The surface our binder covers is a patch of strands, bordered by loops and helices, on a protein adenylyltransferase from Thermoprotei. It is largely hydrophobic, with charged side chains around the edge. The binder is a nanobody, numbered sequentially along its chain rather than by an antibody scheme. Nothing here has been made or tested: the structures and the binding effects are all computed.

Here is the target: MKPLKIKDRAVVKYNQEHWNILKKKRSKATKLLRTFRQRGLVSYVNGSVARGDVHRDSDIDIVFLHPVPTFMVEDAIYAEKFHISHKEIVQATPSSTPKAYIYLDEETCIHIPLGHFTPREEEFYRFGGLVSLKELLNDVRVPGVNKRLLVVIPVREGHVEFSVIGVESYVANILEISVDVIYERVKMLLRRDEKGRTGVFIKKILPADANIEEEARKLAQSSPSFRKRVRELLS

And here is the starting nanobody: QVQLQESGGGLVQAGGSLRLSCKASGITIKGKTMTWYRQAPGKERELVALIIFEDFTYTVDSVKGRFTISRDNVQNTVYLEMNNLKPEDTAVYYCNAIDHKKRRDYWGQGTQVTVSS

Computed backbone of the complex, before any changes:
């Protein structure tokens, strides 16, 4: 472990345009999290919208950490007058929990696990920063690691950023996740940067009107690795 | 009950030095982001210096080389050493602590620093 150098660190002050972008993205996320919560569905915001280090093109990622009936999520989306563009089912590796993605547009995506996440899989979301509806309503921004492998620590005027490399144990403690999760995520992001994005084990793009559970059932018939991870949902 | 108590302010002549202290109770400062802010009359509160970890520090350009932030985790206290003070440094100085795990921050009541010309 090497000590951090002063030049490896920055304090970023947000201008008014940045605060406006963040406010707009958080307002949209709040509408969705609120309608889900009113129906007993607990969800979170993950990534730059949770940390605050957004830019104009930043995604709004809304995440369920536990399986929920996807029709209830879809009903809530339509009740708030949002539109569904398309859906996907993805299993990143044969041992990973499959996930459904519901895309509302090019900006906003809802993540639903199709089986129970392992503790490590939940921690992957906390690595990037994760906020609840209550935290959104109280204007809370949280620490997390962005895709450039910078730890983002919110402060009043913006954030402090520094490389996660060499301070993994400190970051694991702040985020309350295993340091092994930090090492795994860093390794994955470094490989992606060096070699580009590789394919996933299963990726099935679905039209907006597809029934996610029916499509998952079809995939389970043809893939033992998929079936193993979604067994509870299909029984 | 979390409290941050600043001390060490006062009246000093230009070119002089002061050491501000921020004693925390009800929380441990280790692992927190500790920040000094100041507010001159009629102006907005502005960042002066911050410290995270044992040794990550930042100071704003207007006080760079003159002010130094430090922490003593055993005494649960953060310091701001202010050297070569100028009349422009006259302000109420506030301590802030950010608790990343509880996802909230805490403020002290402030200590007055007055620098006479």
């Amino acid at each position: 472990m090497k000590p951090l150098k002063i030049k490896d660190r920055a304090v970023v002050k947000y201008n008014q345009e940045h605060w406006n972008i963040l406010k707009k993205k958080r307002s949209k996320a709040t509408k969705l999290l609120r309608t889900f919560r009113q129906r007993g569905l607990v969800s979170y915001v993950n990534g730059s919208v949770a940390r605050g280090d957004v830019h104009r093109d930043s995604d709004i990622d809304i995440v369920f950490l536990h399986p929920v009936p996807t029709f209830m999520v879809e009903d809530a989306i339509y009740a708030e007058k949002f539109h569904i563009s398309h859906k996907e089912i993805v299993q990143a590796t044969p041992s990973s929990t499959p996930k459904a993605y519901i895309y509302l547009d090019e900006e906003t995506c809802i993540h639903i696990p199709l089986g129970h996440f392992t503790p490590r899989e939940e921690e992957f979301y906390r690595f990037g920063g994760l906020v609840s509806l209550k935290e959104l309503l109280n204007d809370v921004r949280v620490p997390g690691v962005n895709k450039r492998l910078l730890v983002v620590i919110p402060v009043r005027e913006g954030h402090v950023e520094f490389s996660v490399i060499g301070v993994e144990s400190y970051v694991a403690n702040i985020l309350e996740i295993s340091v092994d999760v930090i090492y795994e995520r860093v390794k994955m992001l470094l490989r992606r940067d060096e070699k580009g994005r590789t394919g996933v084990f299963i990726k099935k793009i679905l039209p907006a009107d597809a029934n996610i559970e029916e499509e998952a059932r079809k995939l389970a018939q043809s893939s033992p690795s998929f079936r193993k991870r979604v067994r509870e949902l299909l029984s | 009950q979390v409290q941050l108590q600043e001390s060490g302010g006062g009246l000093v002549q230009a070119g002089g030095s002061l050491r501000l202290s921020c004693k925390a109770s009800g929380i441990t400062i280790k692992g927190k982001t500790m920040t000094w802010y100041r507010q001159a009359p009629g102006k907005e509160r502005e960042l002066v210096a911050l410290i995270i970890f044992e040794d990550f520090t930042y100071t704003v350009d207007s006080v760079k080389g003159r002010f130094t932030i430090s922490r003593d985790n055993v005494q649960n206290t953060v310091y701001l050493e202010m050297n070569n003070l100028k009349p422009e440094d006259t302000a109420v100085y506030y301590c802030n602590a950010i608790d990343h795990k509880k996802r909230r921050d805490y403020w002290g009541q402030g200590t007055q620093v007055t620098v006479s010309s």

At the outset, the binder's CDR2 lies across the target's Arg9, Val11, Val160, Phe162 and Tyr170. Its CDR3 reaches the target's Pro143, Val155 and Ile174, with polar contacts to Glu135 and Asn173, while its framework meets Arg156 and Glu157. Every mutation is in the binder, and each variant is built on the best design so far and compared with it.

Consider p.His100Ile, which is predicted to worsen binding sharply. His100, in CDR3, packs against the target's Pro143 and Ile174. Those neighbors might seem to invite isoleucine, yet the variant has no reliable bound arrangement, so we have no new contacts to inspect. Perhaps the site needs a flat ring more than a branched hydrocarbon. We keep histidine.

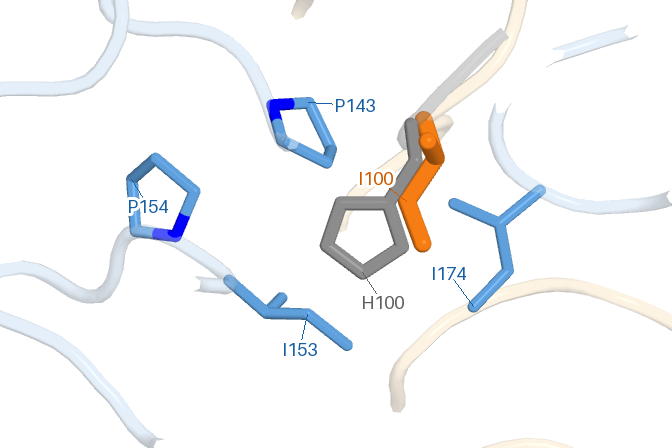
The p.His100Ile site with target Pro143, Ile153, Pro154 and Ile174; in all close-ups, the old side chain is gray, the new one orange and the target blue. Dashes in these pictures mark polar contacts in a single prediction; the text goes by what most predictions agree on, which may be fewer bonds.

The mutation p.Ile52Val improves predicted binding. Ile52, in CDR2, rests on the target's Phe162; valine holds that contact and also meets Tyr170. It is still hydrophobic and branched, but a carbon smaller, which may let the loop settle more comfortably against these rings. We carry Val52 forward.

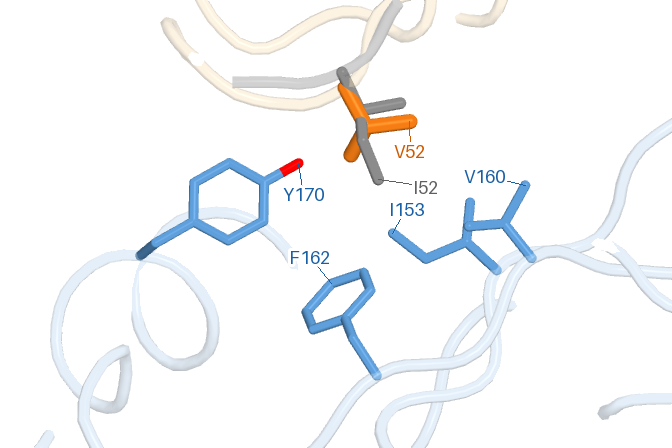
The p.Ile52Val site with target Ile153, Val160, Phe162 and Tyr170.

With p.Gly31Phe, modelled binding comes out stronger than for the best design so far. Glycine at this CDR1 position only grazes the target's Tyr170 and Ile174, whereas phenylalanine packs against both and against Asn173. Hydrogen bonds also appear from the binder's Val52 backbone to Tyr170, and from its Lys101 to Asn173. The ring probably covers helical surface that glycine leaves bare. Phe31 joins the design.

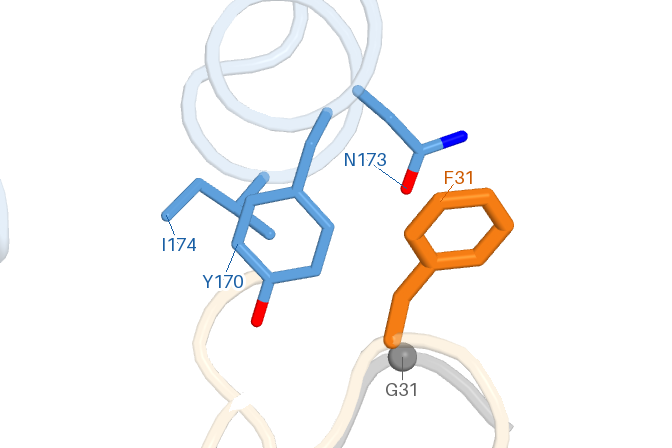
The p.Gly31Phe site with target Tyr170, Asn173 and Ile174.

Now we look at p.Tyr58Asp, and the prediction is reduced binding. In CDR2, both the tyrosine and the aspartate contact the target's Val11, but a small, charged carboxylate is a poor substitute for a ring beside a hydrophobic side chain. The binder also loses Val52's packing on Tyr170 and Asp55's backbone hydrogen bond to Arg9, suggesting that the loop shifts. Tyr58 stays.

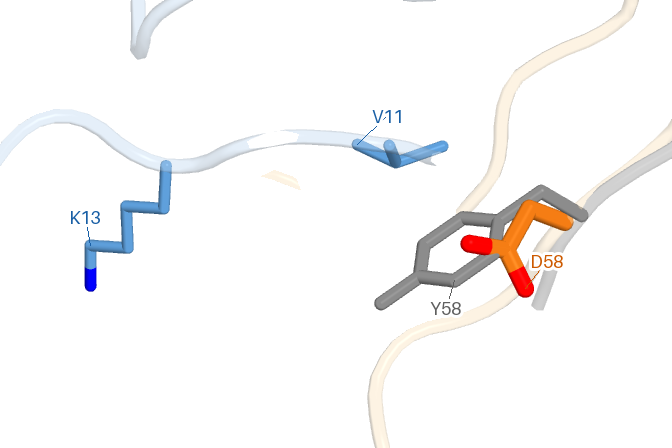
The p.Tyr58Asp site with target Val11 and Lys13.

Swapping in p.His100Arg is expected to leave the nanobody a much weaker binder. In the current design, His100 sits against the target's Pro143, Ile153 and Ile174; with arginine, no dependable complex emerges. A long, charged side chain seems ill suited to those surroundings, but since isoleucine fares badly too, charge cannot be the whole story. Histidine's compact, flat shape may be what fits, and we retain it.

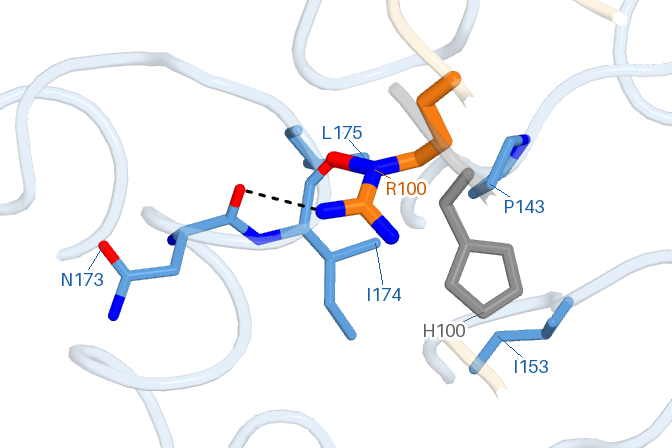
The p.His100Arg site with target Pro143, Ile153, Asn173, Ile174 and Leu175.

Take p.Phe56Met, which worsens predicted binding considerably. Methionine touches the target's Arg9 and Phe162, just as phenylalanine does, but its CDR2 neighbors lose their hold: Val52 on Tyr170, Phe53 on Phe162, and the Asp55 backbone on Arg9. A rigid ring may brace this loop in a way that a flexible chain cannot. We stay with Phe56.

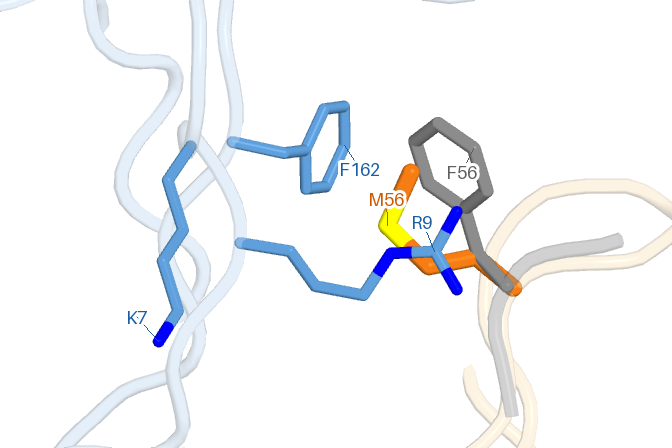
The p.Phe56Met site with target Lys7, Arg9 and Phe162.

The mutation p.Asp55Glu has essentially no effect on computed binding. Either residue at this CDR2 position hydrogen-bonds to the target's Arg9 through its backbone, so an extra side-chain carbon plausibly matters little. The binder's Arg103 stops packing on the target's Glu135, at no evident cost. We keep Asp55.

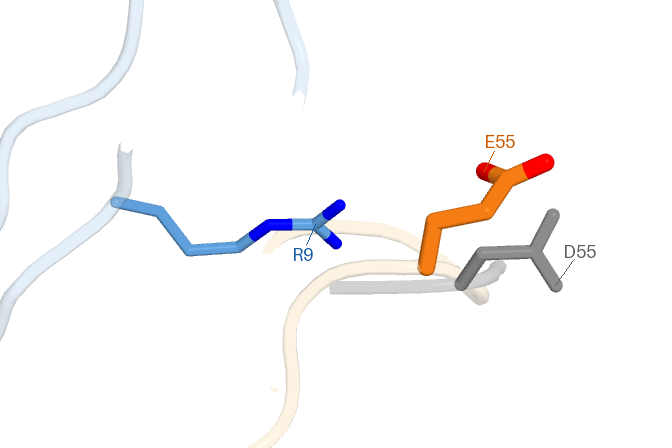
The p.Asp55Glu site with target Arg9.

With p.Phe53Leu, predicted binding is stronger than for the best design so far. Leucine takes over the ring's contacts with the target's Phe162, Val167 and Tyr170. Elsewhere, the binder's Leu47 gains contact with Glu157 and its Phe56 with Ala10, although the Val52 backbone gives up its hydrogen bond to Tyr170. A smaller hydrophobic side chain may cover the same patch while letting its neighbors seat better. We adopt Leu53.

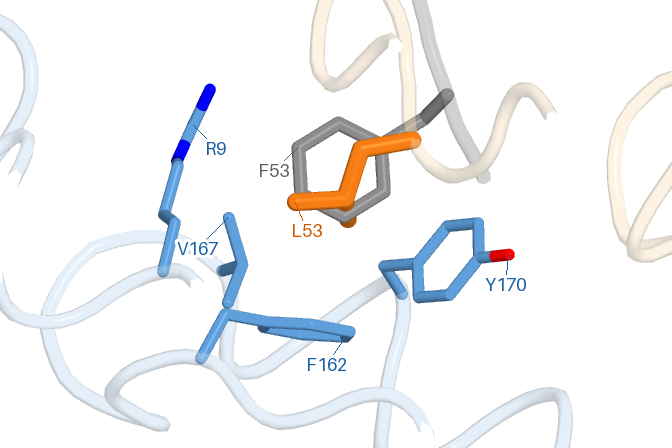
The p.Phe53Leu site with target Arg9, Phe162, Val167 and Tyr170.

Turning to p.Asp55Asn, the prediction is that binding hardly changes. In the design carrying Leu53, Asp55 forms a salt bridge with the target's Arg9, which neutral asparagine only brushes. That bridge apparently adds little, as is common for charge pairs that must compete with water. Aspartate remains.

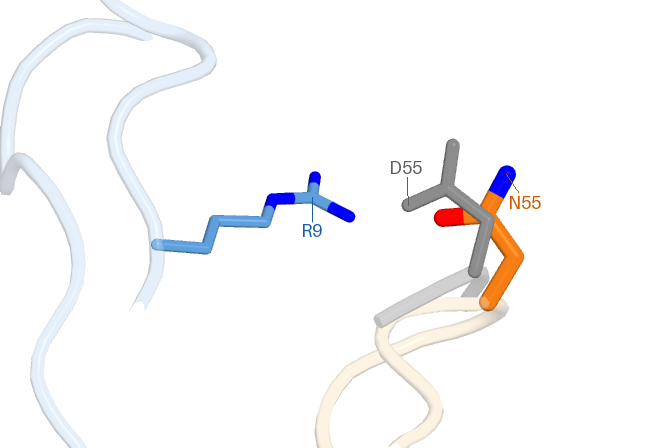
The p.Asp55Asn site with target Arg9.

Swapping in p.Val52Thr should, by prediction, give a far weaker binder. Valine packs on the target's Phe162, while threonine makes only glancing contact with Ile153, Val160 and Phe162. The binder's Phe31 also comes away from Ile174, Leu50 from Val11, and Phe56 from Ala10. Threonine is nearly valine's shape, so the likely trouble is a hydroxyl placed among hydrophobic groups with no partner to replace water. We keep Val52.

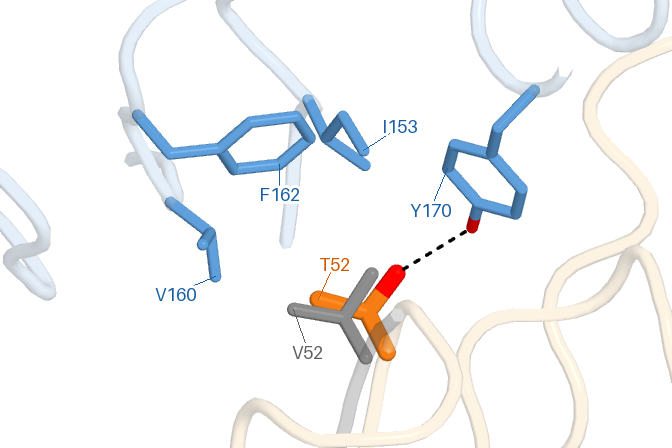
The p.Val52Thr site with target Ile153, Val160, Phe162 and Tyr170.

Consider p.Arg103Lys, which is expected to leave binding about where it is. Arg103, in CDR3, packs on the target's Glu135 and Val142, forms a salt bridge with Glu135, and hydrogen-bonds to the Leu130 backbone. Lysine, also long and positive, preserves everything except that backbone bond, which therefore looks dispensable. Arginine stays in place.

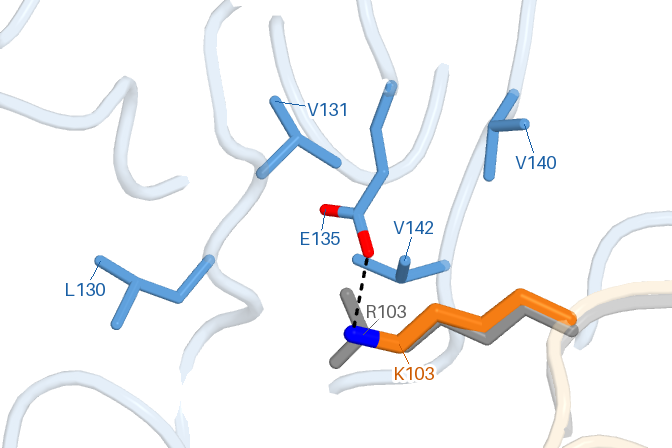
The p.Arg103Lys site with target Leu130, Val131, Glu135, Val140 and Val142.

The mutation p.Asp55Trp weakens modelled binding. Tryptophan trades the salt bridge with the target's Arg9 for packing on Arg9 and Leu4, and the binder's Leu53 loses contact with Val167. Asparagine gives up the same bridge without harm, so bulk is the more likely cause, perhaps by nudging Leu53 out of position. We hold on to Asp55.

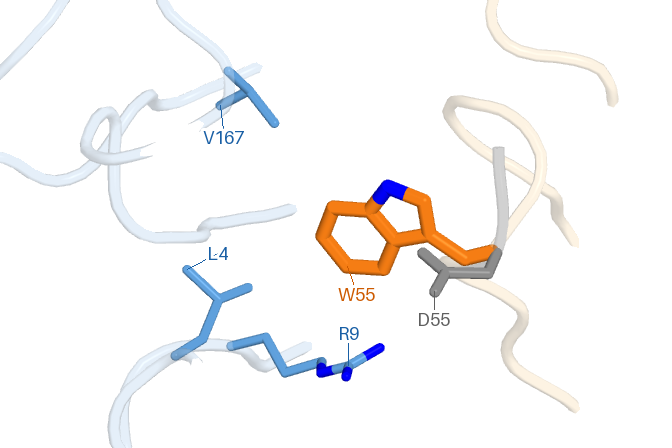
The p.Asp55Trp site with target Leu4, Arg9 and Val167.

With p.Phe31Tyr, predicted binding comes out about equal to that of the best design so far. Both rings lie against the target's Tyr170, Asn173 and Ile174. The ring seems to do the work, and the added hydroxyl is accommodated without obvious benefit. We continue with Phe31.

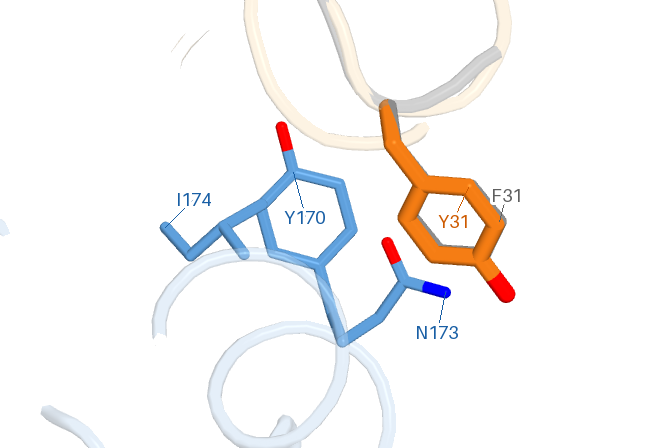
The p.Phe31Tyr site with target Tyr170, Asn173 and Ile174.

Now for p.Leu50Phe, where the prediction is greatly reduced binding. Leu50, in CDR2, packs on the target's Val11 and Val160. Phenylalanine keeps those and adds Val155, and the binder's Phe56 picks up Val11. But the binder's framework residue Tyr37 loses both its packing and its hydrogen bond with Glu157, and Phe31 leaves Ile174. The larger ring may act as a wedge, gaining contact locally while prying other parts away. Leu50 stays.

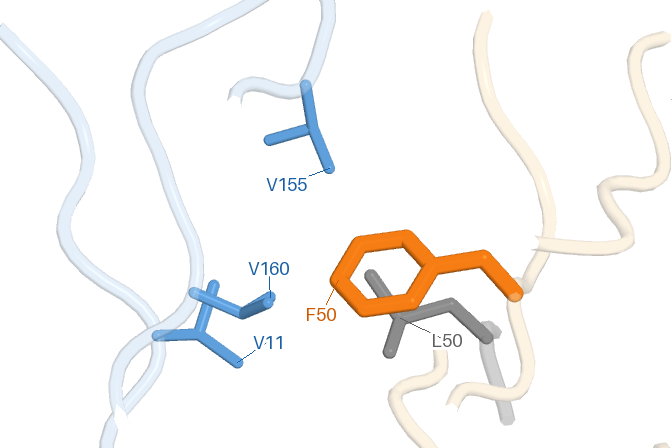
The p.Leu50Phe site with target Val11, Val155 and Val160.

Swapping in p.Arg103His is predicted to give about as good a binder. Histidine rests on the target's Val140 and Val142, with neither arginine's salt bridge to Glu135 nor its hydrogen bond to Leu130. Those polar contacts may contribute little, or the new packing may compensate. We retain Arg103.

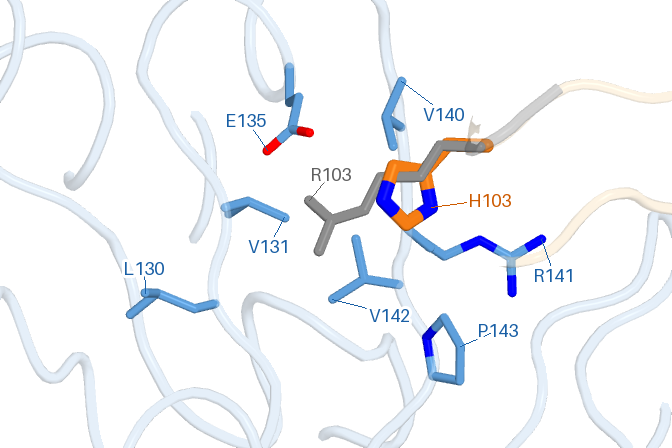
The p.Arg103His site with target Leu130, Glu135, Val140 and Val142.

Take p.Phe56Leu, which worsens computed binding. Phe56 now spans the target's Arg9, Ala10, Val160 and Phe162; leucine reaches Ile6 but lets go of Ala10 and Val160. Elsewhere in the binder, Leu47 exchanges Glu157 for Val11 and Arg103 gains Val140, while Asp55 loses its salt bridge and Leu53 its contact with Phe162. Methionine also separates position 53 from Phe162, which supports the idea that the ring at 56 steadies the loop. We keep Phe56.

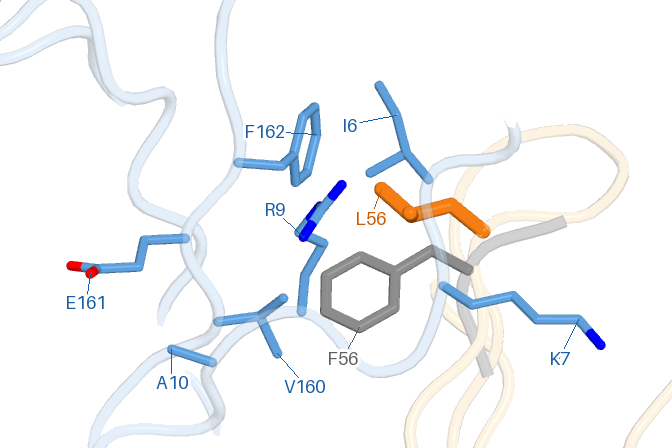
The p.Phe56Leu site with target Ile6, Arg9, Ala10, Val160 and Phe162.

The best design overall therefore carries p.Gly31Phe, p.Ile52Val and p.Phe53Leu. It is predicted to bind far better than the starting nanobody, and its interface is modelled with confidence.

Here is its sequence: QVQLQESGGGLVQAGGSLRLSCKASGITIKFKTMTWYRQAPGKERELVALIVLEDFTYTVDSVKGRFTISRDNVQNTVYLEMNNLKPEDTAVYYCNAIDHKKRRDYWGQGTQVTVSS

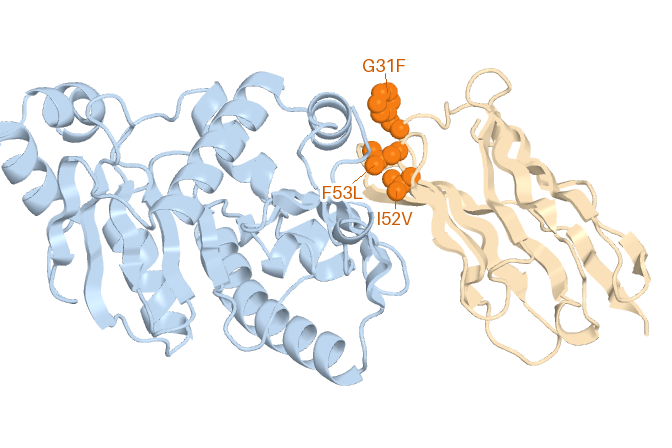
The whole final complex, with the target pale blue, the binder pale orange, and side chains that differ from the start as orange spheres.

So what does this target want? The predictions favor closely fitted hydrophobic side chains in the binder's CDR2: leucine at 50 against the target's Val11 and Val160, valine at 52 against Phe162, and leucine at 53 against Phe162, Val167 and Tyr170. They favor rings at binder positions 56 and 58, phenylalanine over the target's Arg9 and Phe162 and tyrosine over Val11. They also favor phenylalanine or tyrosine at 31, covering the target's Tyr170, Asn173 and Ile174, and histidine at 100, beside Pro143, Ile153 and Ile174.

The binder's salt-bridging positions look more forgiving: 55 accepts aspartate, glutamate or asparagine, and 103 accepts arginine, lysine or histidine. What the predictions advise against is extra bulk at 50 or 55, a hydroxyl at 52, aspartate at 58, and giving up the ring at 56 or 100.